Biochemist: A lone tryptophan stands out among the tyrosines, phenylalanines and acidic side chains of this site. The target is a bacterial protein containing the C-terminal domain of the DNA mimic DMP19, and the binder is a 75-residue minibinder.

Target sequence: MAQNYPDSFDAVSDRVDSIGFDALSEKEQAIYTIWWLEAEVNNGGFHQYFWNSAGDNAAVALKSLKDIGATQTASLLQQAVNIAFNGKLPESREDRQIQLEIEEESKFEKLGELDFEFYEYSENFYELLDDYVAE

Starting binder: MSKLKLLKKLFFRYKDRAMRGRPLSLEEQALQKRMAKAKTVEEFIEAAEEWSKLDPEIREILIKAYKEVEEELKQ

Backbone model:
Amino acid sequence: MAQNYPDSFDAVSDRVDSIGFDALSEKEQAIYTIWWLEAEVNNGGFHQYFWNSAGDNAAVALKSLKDIGATQTASLLQQAVNIAFNGKLPESREDRQIQLEIEEESKFEKLGELDFEFYEYSENFYELLDDYVAE
Amino acid sequence: MSKLKLLKKLFFRYKDRAMRGRPLSLEEQALQKRMAKAKTVEEFIEAAEEWSKLDPEIREILIKAYKEVEEELKQ
């Protein structure tokens, strides 16, 4: 990704370490959750995103994407939740991992289609995020 | 499904499995985007070869995906 907002994420990440995620503003939560969504999906797809701790905030990431107007990316994340969890995010990371292992090969294949779409960056969600934060 | 679309599908499926838990640098993410947006097999392979200079595993993944594409198209 060639977008330039590492200072914003670095600052928000430091605040998570000091005051916790729930204490962040909505703009800060958008910066944090979208950064982790991008990092995990680029690295190992939606399957990795849901498998790792970043997936704890998937509901907030989805809300944040809608709030910034990234409707195509929000649709990809919603479709991923539908495939992986039949539309209902589990309460815990352990439950997400258990559910991901059910029909795992089929889920890898279906999520892979969404990974491919994500990698095209047809929607510039970072530009939308920058605009949202500057409001 | 076109040869290019099938190649993309198989490559990214194998890449996501093979590189699970290993962060991509900004340069690698840009190459991944180029591959996803490629409009020809030649463009796709060119970007993969550039990426393989950074991570040789990418060439192995490309070869595996390409062989599978060729076998499926024999049907």

Structural biologist: Every structure and binding verdict here comes from computation, not experiment. The starting binder cannot be placed reliably on the target.

Biochemist: The first trial changes the binder from K to F at position 8, R to K at 13, K to T at 15 and G to H at 21. What happens?

Structural biologist: Predicted affinity decreases. Three mutations lie in helix 1 and one in the following loop, but without a reliable pose, contacts offer no explanation.

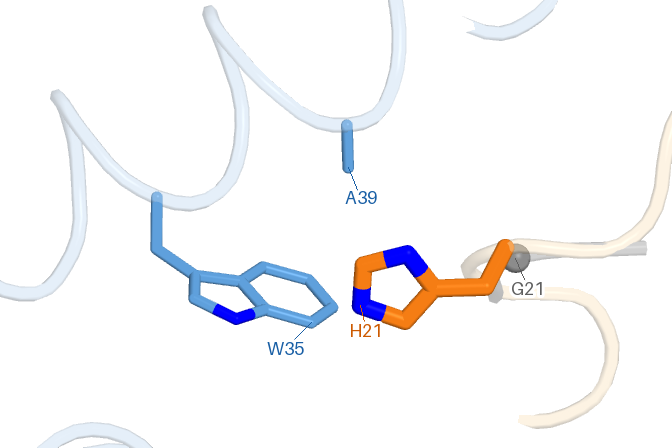
G to H at binder position 21 near target W35 and A39, with the old binder overlaid on the new pose, the old side chain gray, the new one orange and target residues blue. In every panel, a dashed line is a polar contact in that particular model; the text counts only contacts that most of the models share.

Biochemist: What about R to K at position 22 and L to E at 73?

Structural biologist: Predicted affinity is about unchanged. The loop keeps its positive charge and helix 4 gains an acid, but placement remains uncertain, so the starting design stays.

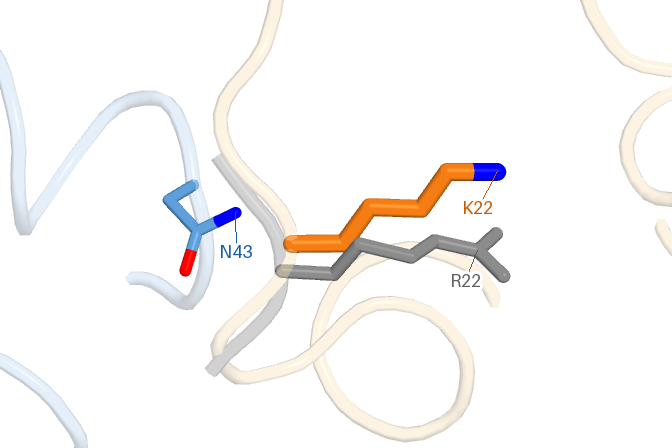
R to K at binder position 22, beside target N43.

Biochemist: And R to E at position 20 with A to L at 36?

Structural biologist: That pair decreases predicted affinity. It reverses a loop charge and adds bulk to helix 2, with no dependable interface to interpret.

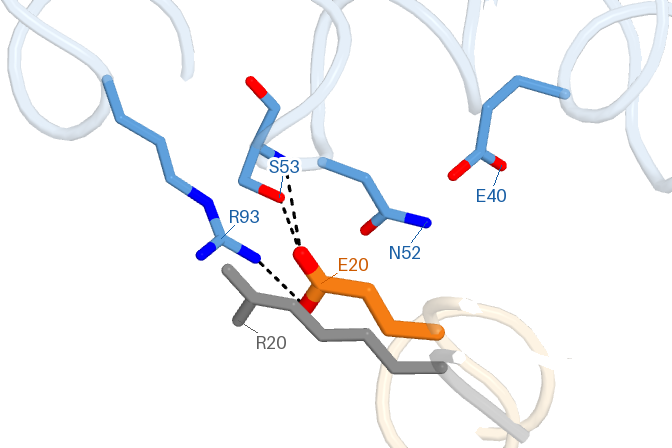
R to E at binder position 20 near target E40, N52, S53 and R93, with the old binder overlaid.

Biochemist: Suppose A to L at position 36 comes with F to H at 12, K to R at 15 and Q to E at 32?

Structural biologist: Predicted affinity decreases here too. Helices 1 and 2 each take two mutations, and the binder still finds no definite position.

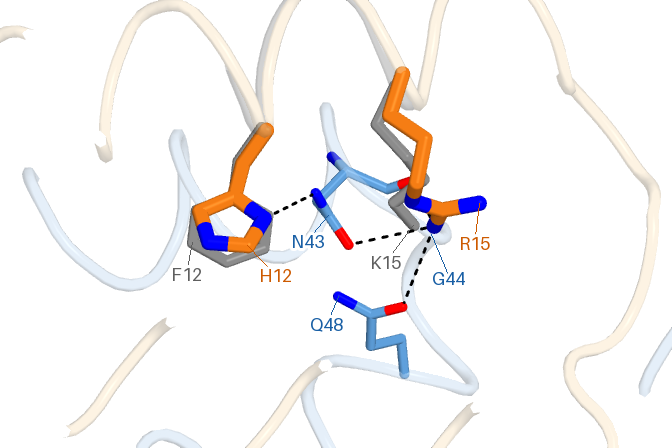
K to R at binder position 15 and F to H at 12 near target N43, G44 and Q48, with the old binder overlaid.

Biochemist: How about K to M at position 9, R to Q at 13, Q to W at 32 and A to I at 36?

Structural biologist: The result is a decrease in predicted affinity. Helix 1 loses two positive charges and helix 2 gains hydrophobic bulk, yet the pose stays unresolved.

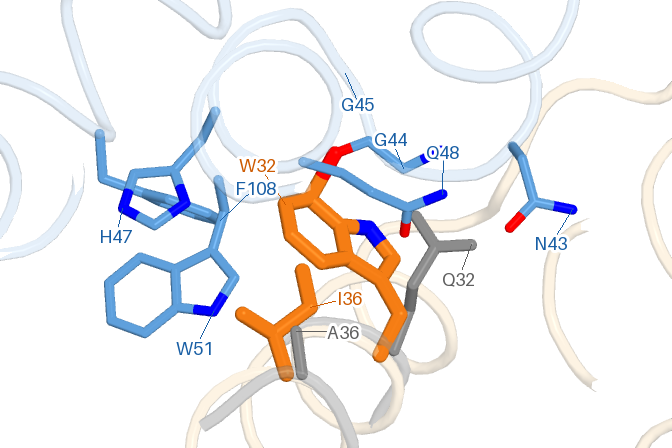
Q to W at binder position 32 and A to I at 36 near target N43, Q48, W51 and F108, with the old binder overlaid.

Biochemist: What do K to V at position 8 and Q to V at 32 do?

Structural biologist: They decrease predicted affinity. Valine is less comfortable in helices than either original residue, though no trustworthy contacts support any explanation.

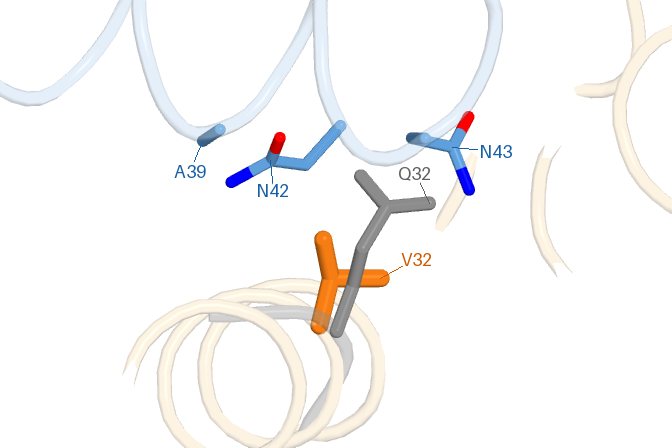
Q to V at binder position 32 near target A39, N42 and N43, with the old binder overlaid.

Biochemist: Then K to F at position 15 and Q to R at 29?

Structural biologist: Predicted affinity decreases. An aromatic ring in helix 1 and an extra charge in helix 2 leave placement uncertain. The start remains the best design so far.

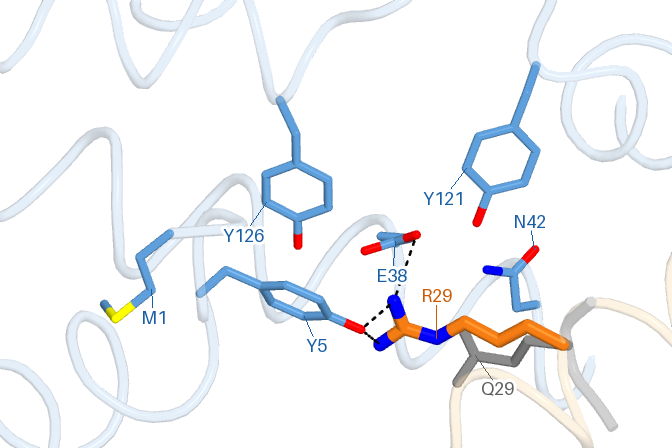
Q to R at binder position 29, near target E38, N42, Y121 and Y126.

Biochemist: What comes of D to N at position 16 and K to R at 67?

Structural biologist: Predicted affinity increases, and both mutations carry forward. A definite pose appears, with binder N16, in helix 1, resting against target G44 and hydrogen bonding to target D115 and Y119. An aspartate there would probably repel D115, whereas a neutral amide can donate a hydrogen bond to it. Binder R67, in helix 4, makes no lasting contact, so N16 is the likelier cause, though it isn't tested alone.

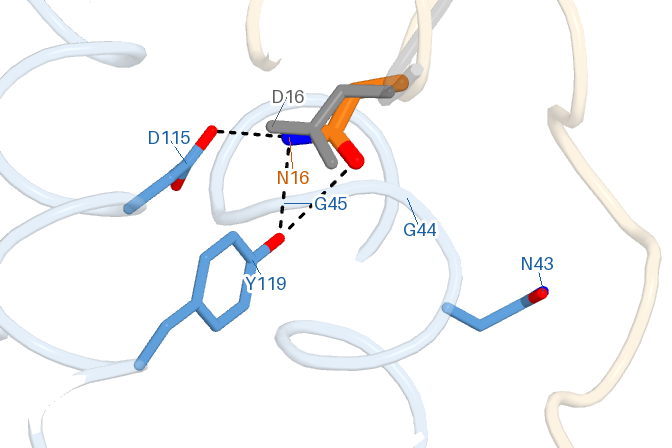
D to N at binder position 16, among target G44, D115 and Y119.

Biochemist: From there, what about R to L at position 13, Y to K at 14, P to F at 23 and K to S at 33?

Structural biologist: The set increases predicted affinity and becomes the best design so far. In the binder's loop, P23 only grazes target N43, whereas F23 lies against the site's tryptophan, W36. In helix 2, binder S33 trades the lysine's contact with target Y121 for a hydrogen bond to the backbone of target Y119, and binder A36 now meets target F116. In helix 1, binder L13 still touches target F108 and E109 but loses the salt bridge to E109, while position 14 stays off the interface. The aromatic pairing plausibly helps, but all four share the result.

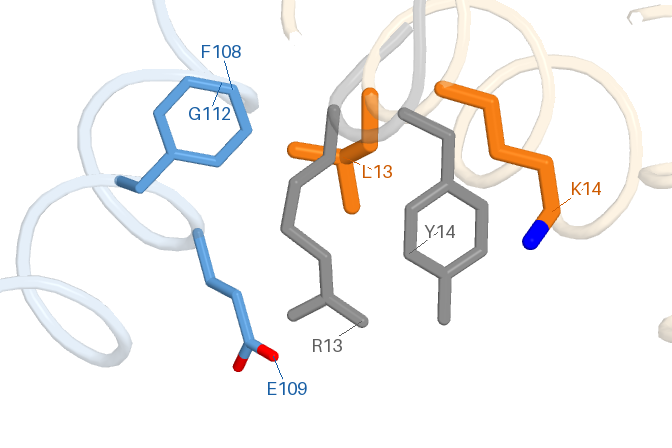
R to L at binder position 13 and Y to K at 14, near target F108, E109 and G112.

Biochemist: Now K to F at position 8, L to M at 13, R to Q at 17 and Q to T at 29?

Structural biologist: Predicted affinity decreases sharply. In helix 1, binder Q17 still touches target F108 but lacks the arginine's salt bridge to target E105. Binder M13 loses steady contact, and F8 meets target F116 just as the lysine does. In helix 2, binder T29 gives up a hydrogen bond to target N42 and leans on target Y121. Binder K15 gains a hydrogen bond to the backbone of target N43, evidently not enough to compensate.

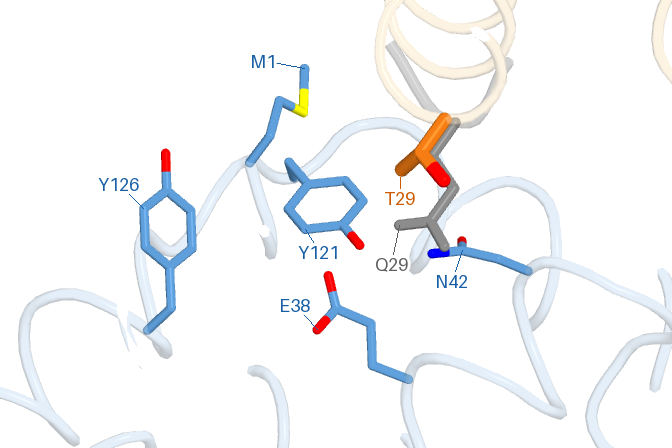
Q to T at binder position 29, near target N42, Y121 and Y126.

Biochemist: And R to Y at position 17 with K to Q at 37?

Structural biologist: There is a large decrease in predicted affinity. Binder Y17 also keeps target F108 and forfeits the E105 salt bridge, which suggests the charge matters. Binder Q37, in helix 2, stays against target E120 and adds a hydrogen bond to its backbone, but removes a positive charge beside that acid. Binder A36 also loses target F116.

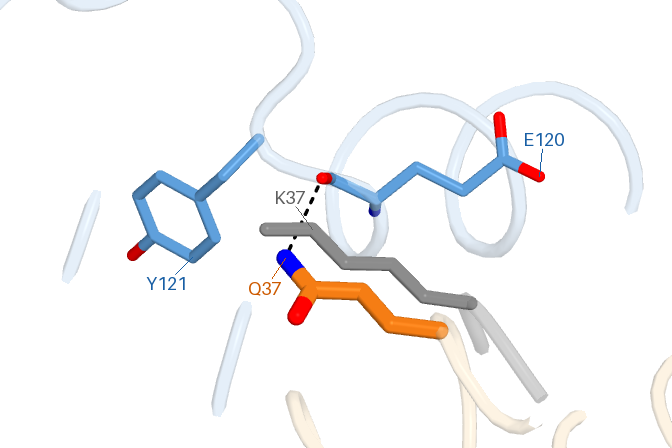
K to Q at binder position 37, beside target E120 and Y121.

Biochemist: What does Q to V at position 29 do alone?

Structural biologist: Predicted affinity increases greatly, making this the best design so far. The binder's glutamine hydrogen bonds to target N42; valine gives that up but nestles against both N42 and target Y121. Binder K15 gains a hydrogen bond to the backbone of target N43, and binder F23 reaches target E40. A compact, nonpolar side chain probably fits beside the tyrosine ring and lets the neighboring contacts settle.

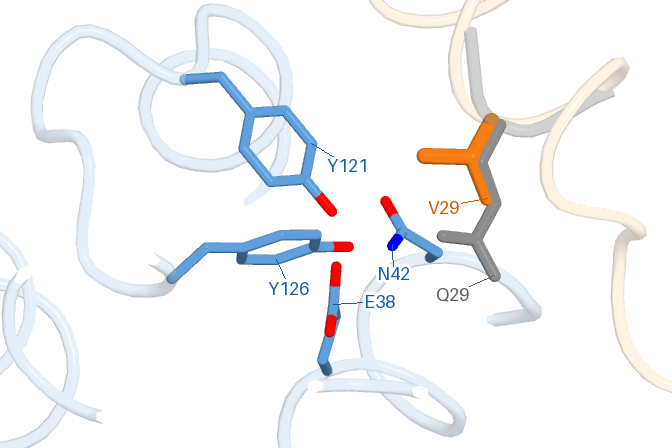
Q to V at binder position 29, near target N42, Y121 and Y126.

Biochemist: How do T to S at position 40 and I to V at 61 compare?

Structural biologist: Predicted affinity holds roughly steady, and neither is kept. Each trims one carbon, in a binder loop and helix 4 respectively, where neither old nor new residue engages the target.

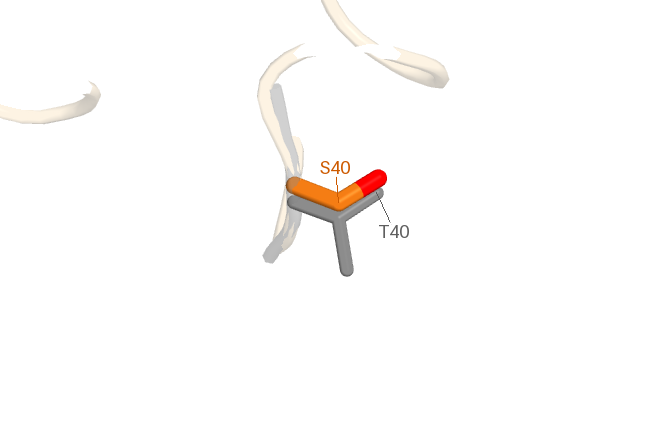
T to S at binder position 40, with no target residue close enough to show.

Biochemist: Take K to P at position 8, K to L at 9, V to A at 29 and Q to M at 32.

Structural biologist: Together they decrease predicted affinity steeply. Binder A29 seems too short, losing target N42 and Y121. Binder M32, in helix 2, touches target N42 and Y119 but cannot reproduce the glutamine's hydrogen bonds to the N42 side chain and backbone. Binder P8 keeps target F116 but may strain helix 1, L9 shifts from target E109 to E113, and binder F23 loses target E40.

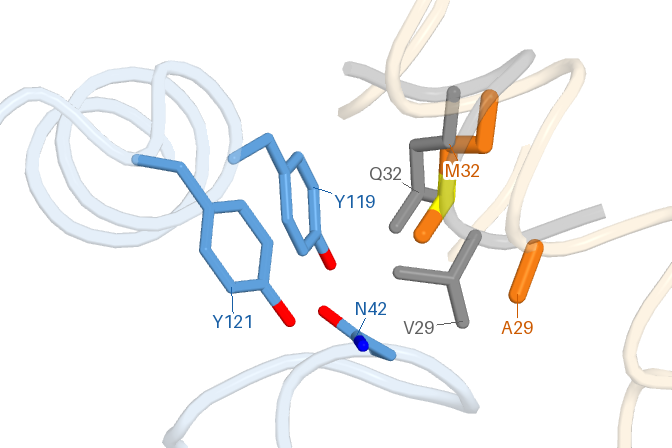
Q to M at binder position 32 and V to A at 29, near target N42, Y119 and Y121.

Biochemist: What about F to H at position 12, R to K at 17, R to A at 20 and F to N at 23?

Structural biologist: Predicted affinity decreases heavily. Binder F12, in helix 1, spans target F116 and Y119, while histidine keeps only Y119. Binder F23 covers target W36, A39, E40 and N43; asparagine offers just a hydrogen bond to N43. Binder K17 misses the salt bridge with target E105 despite its charge, so arginine's reach may matter. Position 20 is marginal either way. Elsewhere, binder L24 loses target N42 and binder K9 picks up target E113.

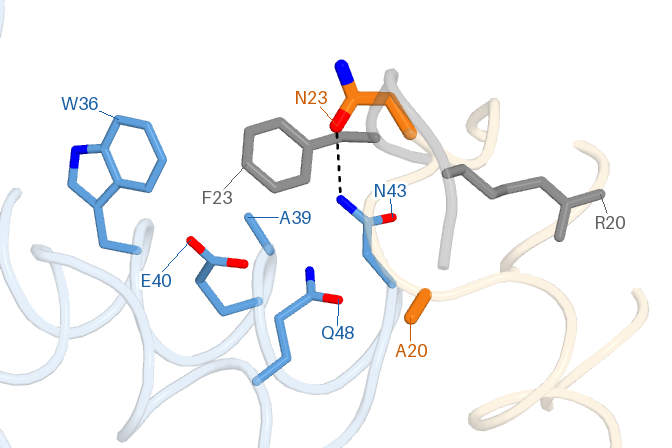
F to N at binder position 23 and R to A at 20, near target W36, E40, N43 and Q48.

Biochemist: And A to L at position 47 by itself?

Structural biologist: It causes a large decrease in predicted affinity. Neither residue, in helix 3, steadily contacts the target, yet binder K15 loses its hydrogen bond to target N43 and binder F23 loses target E40. The added bulk may disturb the binder's own helix packing, though the contacts don't establish that.

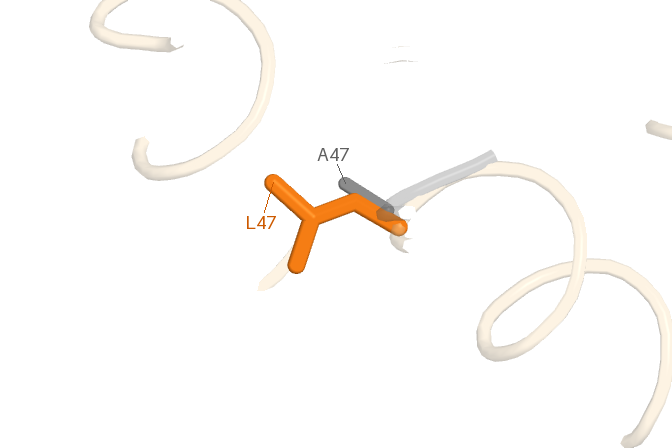
A to L at binder position 47, with no target residue within range.

Biochemist: What follows from K to I at position 8, L to Y at 24, V to T at 29 and Q to M at 32?

Structural biologist: Predicted affinity decreases substantially. Binder T29 is valine's size but polar, and merely brushes target N42 and Y121. Binder M32 again lacks the hydrogen bonds to N42, and binder F23 loses target E40. Binder I8 retains target F116, and Y24, in the loop, adds target N43 to its N42 contact, so I suspect positions 29 and 32.

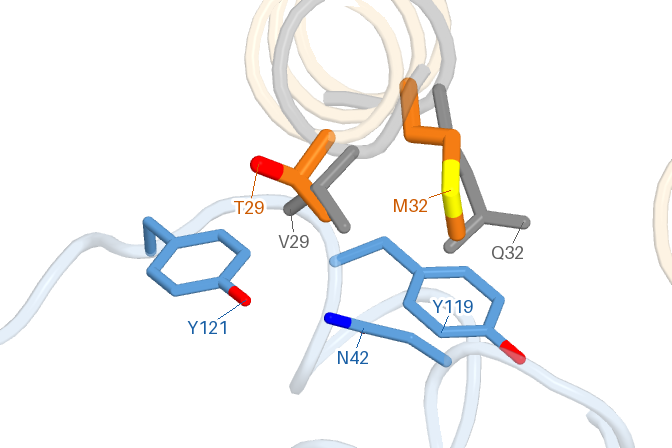
Q to M at binder position 32 and V to T at 29, near target N42, Y119 and Y121.

Biochemist: What about just K to Y at position 9?

Structural biologist: Predicted affinity decreases. Binder K9 lies against target E109; tyrosine keeps that contact, hydrogen bonds to its backbone and reaches target E113. The added contacts don't explain the result, but losing a positive charge beside two glutamates might.

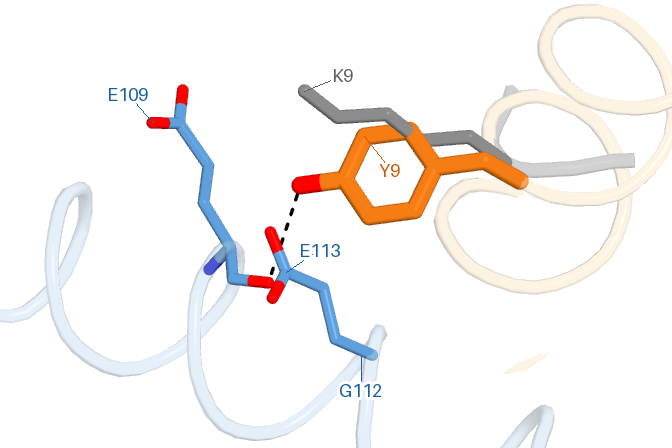
K to Y at binder position 9, near target E109, G112 and E113.

Biochemist: And F to M at position 12, K to Y at 15, R to L at 17 and L to F at 24?

Structural biologist: Predicted affinity decreases drastically, and the binder no longer has a reliable pose. The replaced residues supply the contact with target F116 and Y119, hydrogen bonds to the backbone of target N42 and N43, the salt bridge to target E105 and another N42 contact. Disturbing so many at once probably undoes the interface.

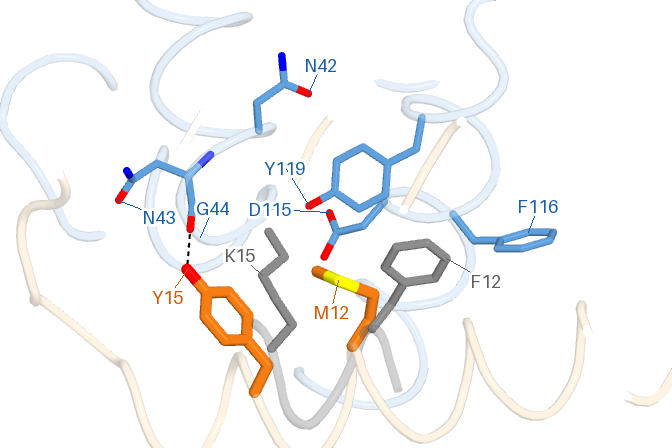
K to Y at binder position 15 and F to M at 12, near target N42, N43, F116 and Y119.

Biochemist: Which design is best overall?

Structural biologist: The one from the trial of Q to V at position 29, which also carries N16, R67, L13, K14, F23 and S33. Its predicted affinity is far above the start's, and its modelled interface is well defined.

Final binder: MSKLKLLKKLFFLKKNRAMRGRFLSLEEVALQSRMAKAKTVEEFIEAAEEWSKLDPEIREILIKAYREVEEELKQ

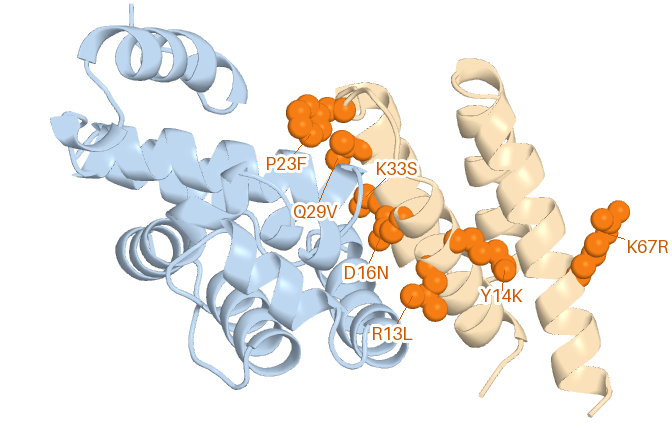
The final complex, with the target pale blue, the binder pale orange and side chains differing from the start as orange spheres.

Biochemist: So what does this target want from a binder?

Structural biologist: The predictions favor an interface built from helices 1 and 2 and their connecting loop. They favor aromatic rings at binder position 12, against target F116 and Y119, and at 23, against target W36. They favor a neutral amide at 16 for target D115 and Y119, another at 32 for target N42, arginine at 17 for target E105, and lysine at 9 beside target E109. Valine at 29, against target N42 and Y121, has the clearest support for a gain, since it is tested alone. Binder K15 and S33 add hydrogen bonds to the target's backbone.

They disfavor an acid at 16, removing positive charge near the target's glutamates, a smaller or polar residue at 29, and leucine's bulk at 47, even though that position lies off the interface. Most of these preferences are inferred from grouped mutations, and whether any design really binds is unknown.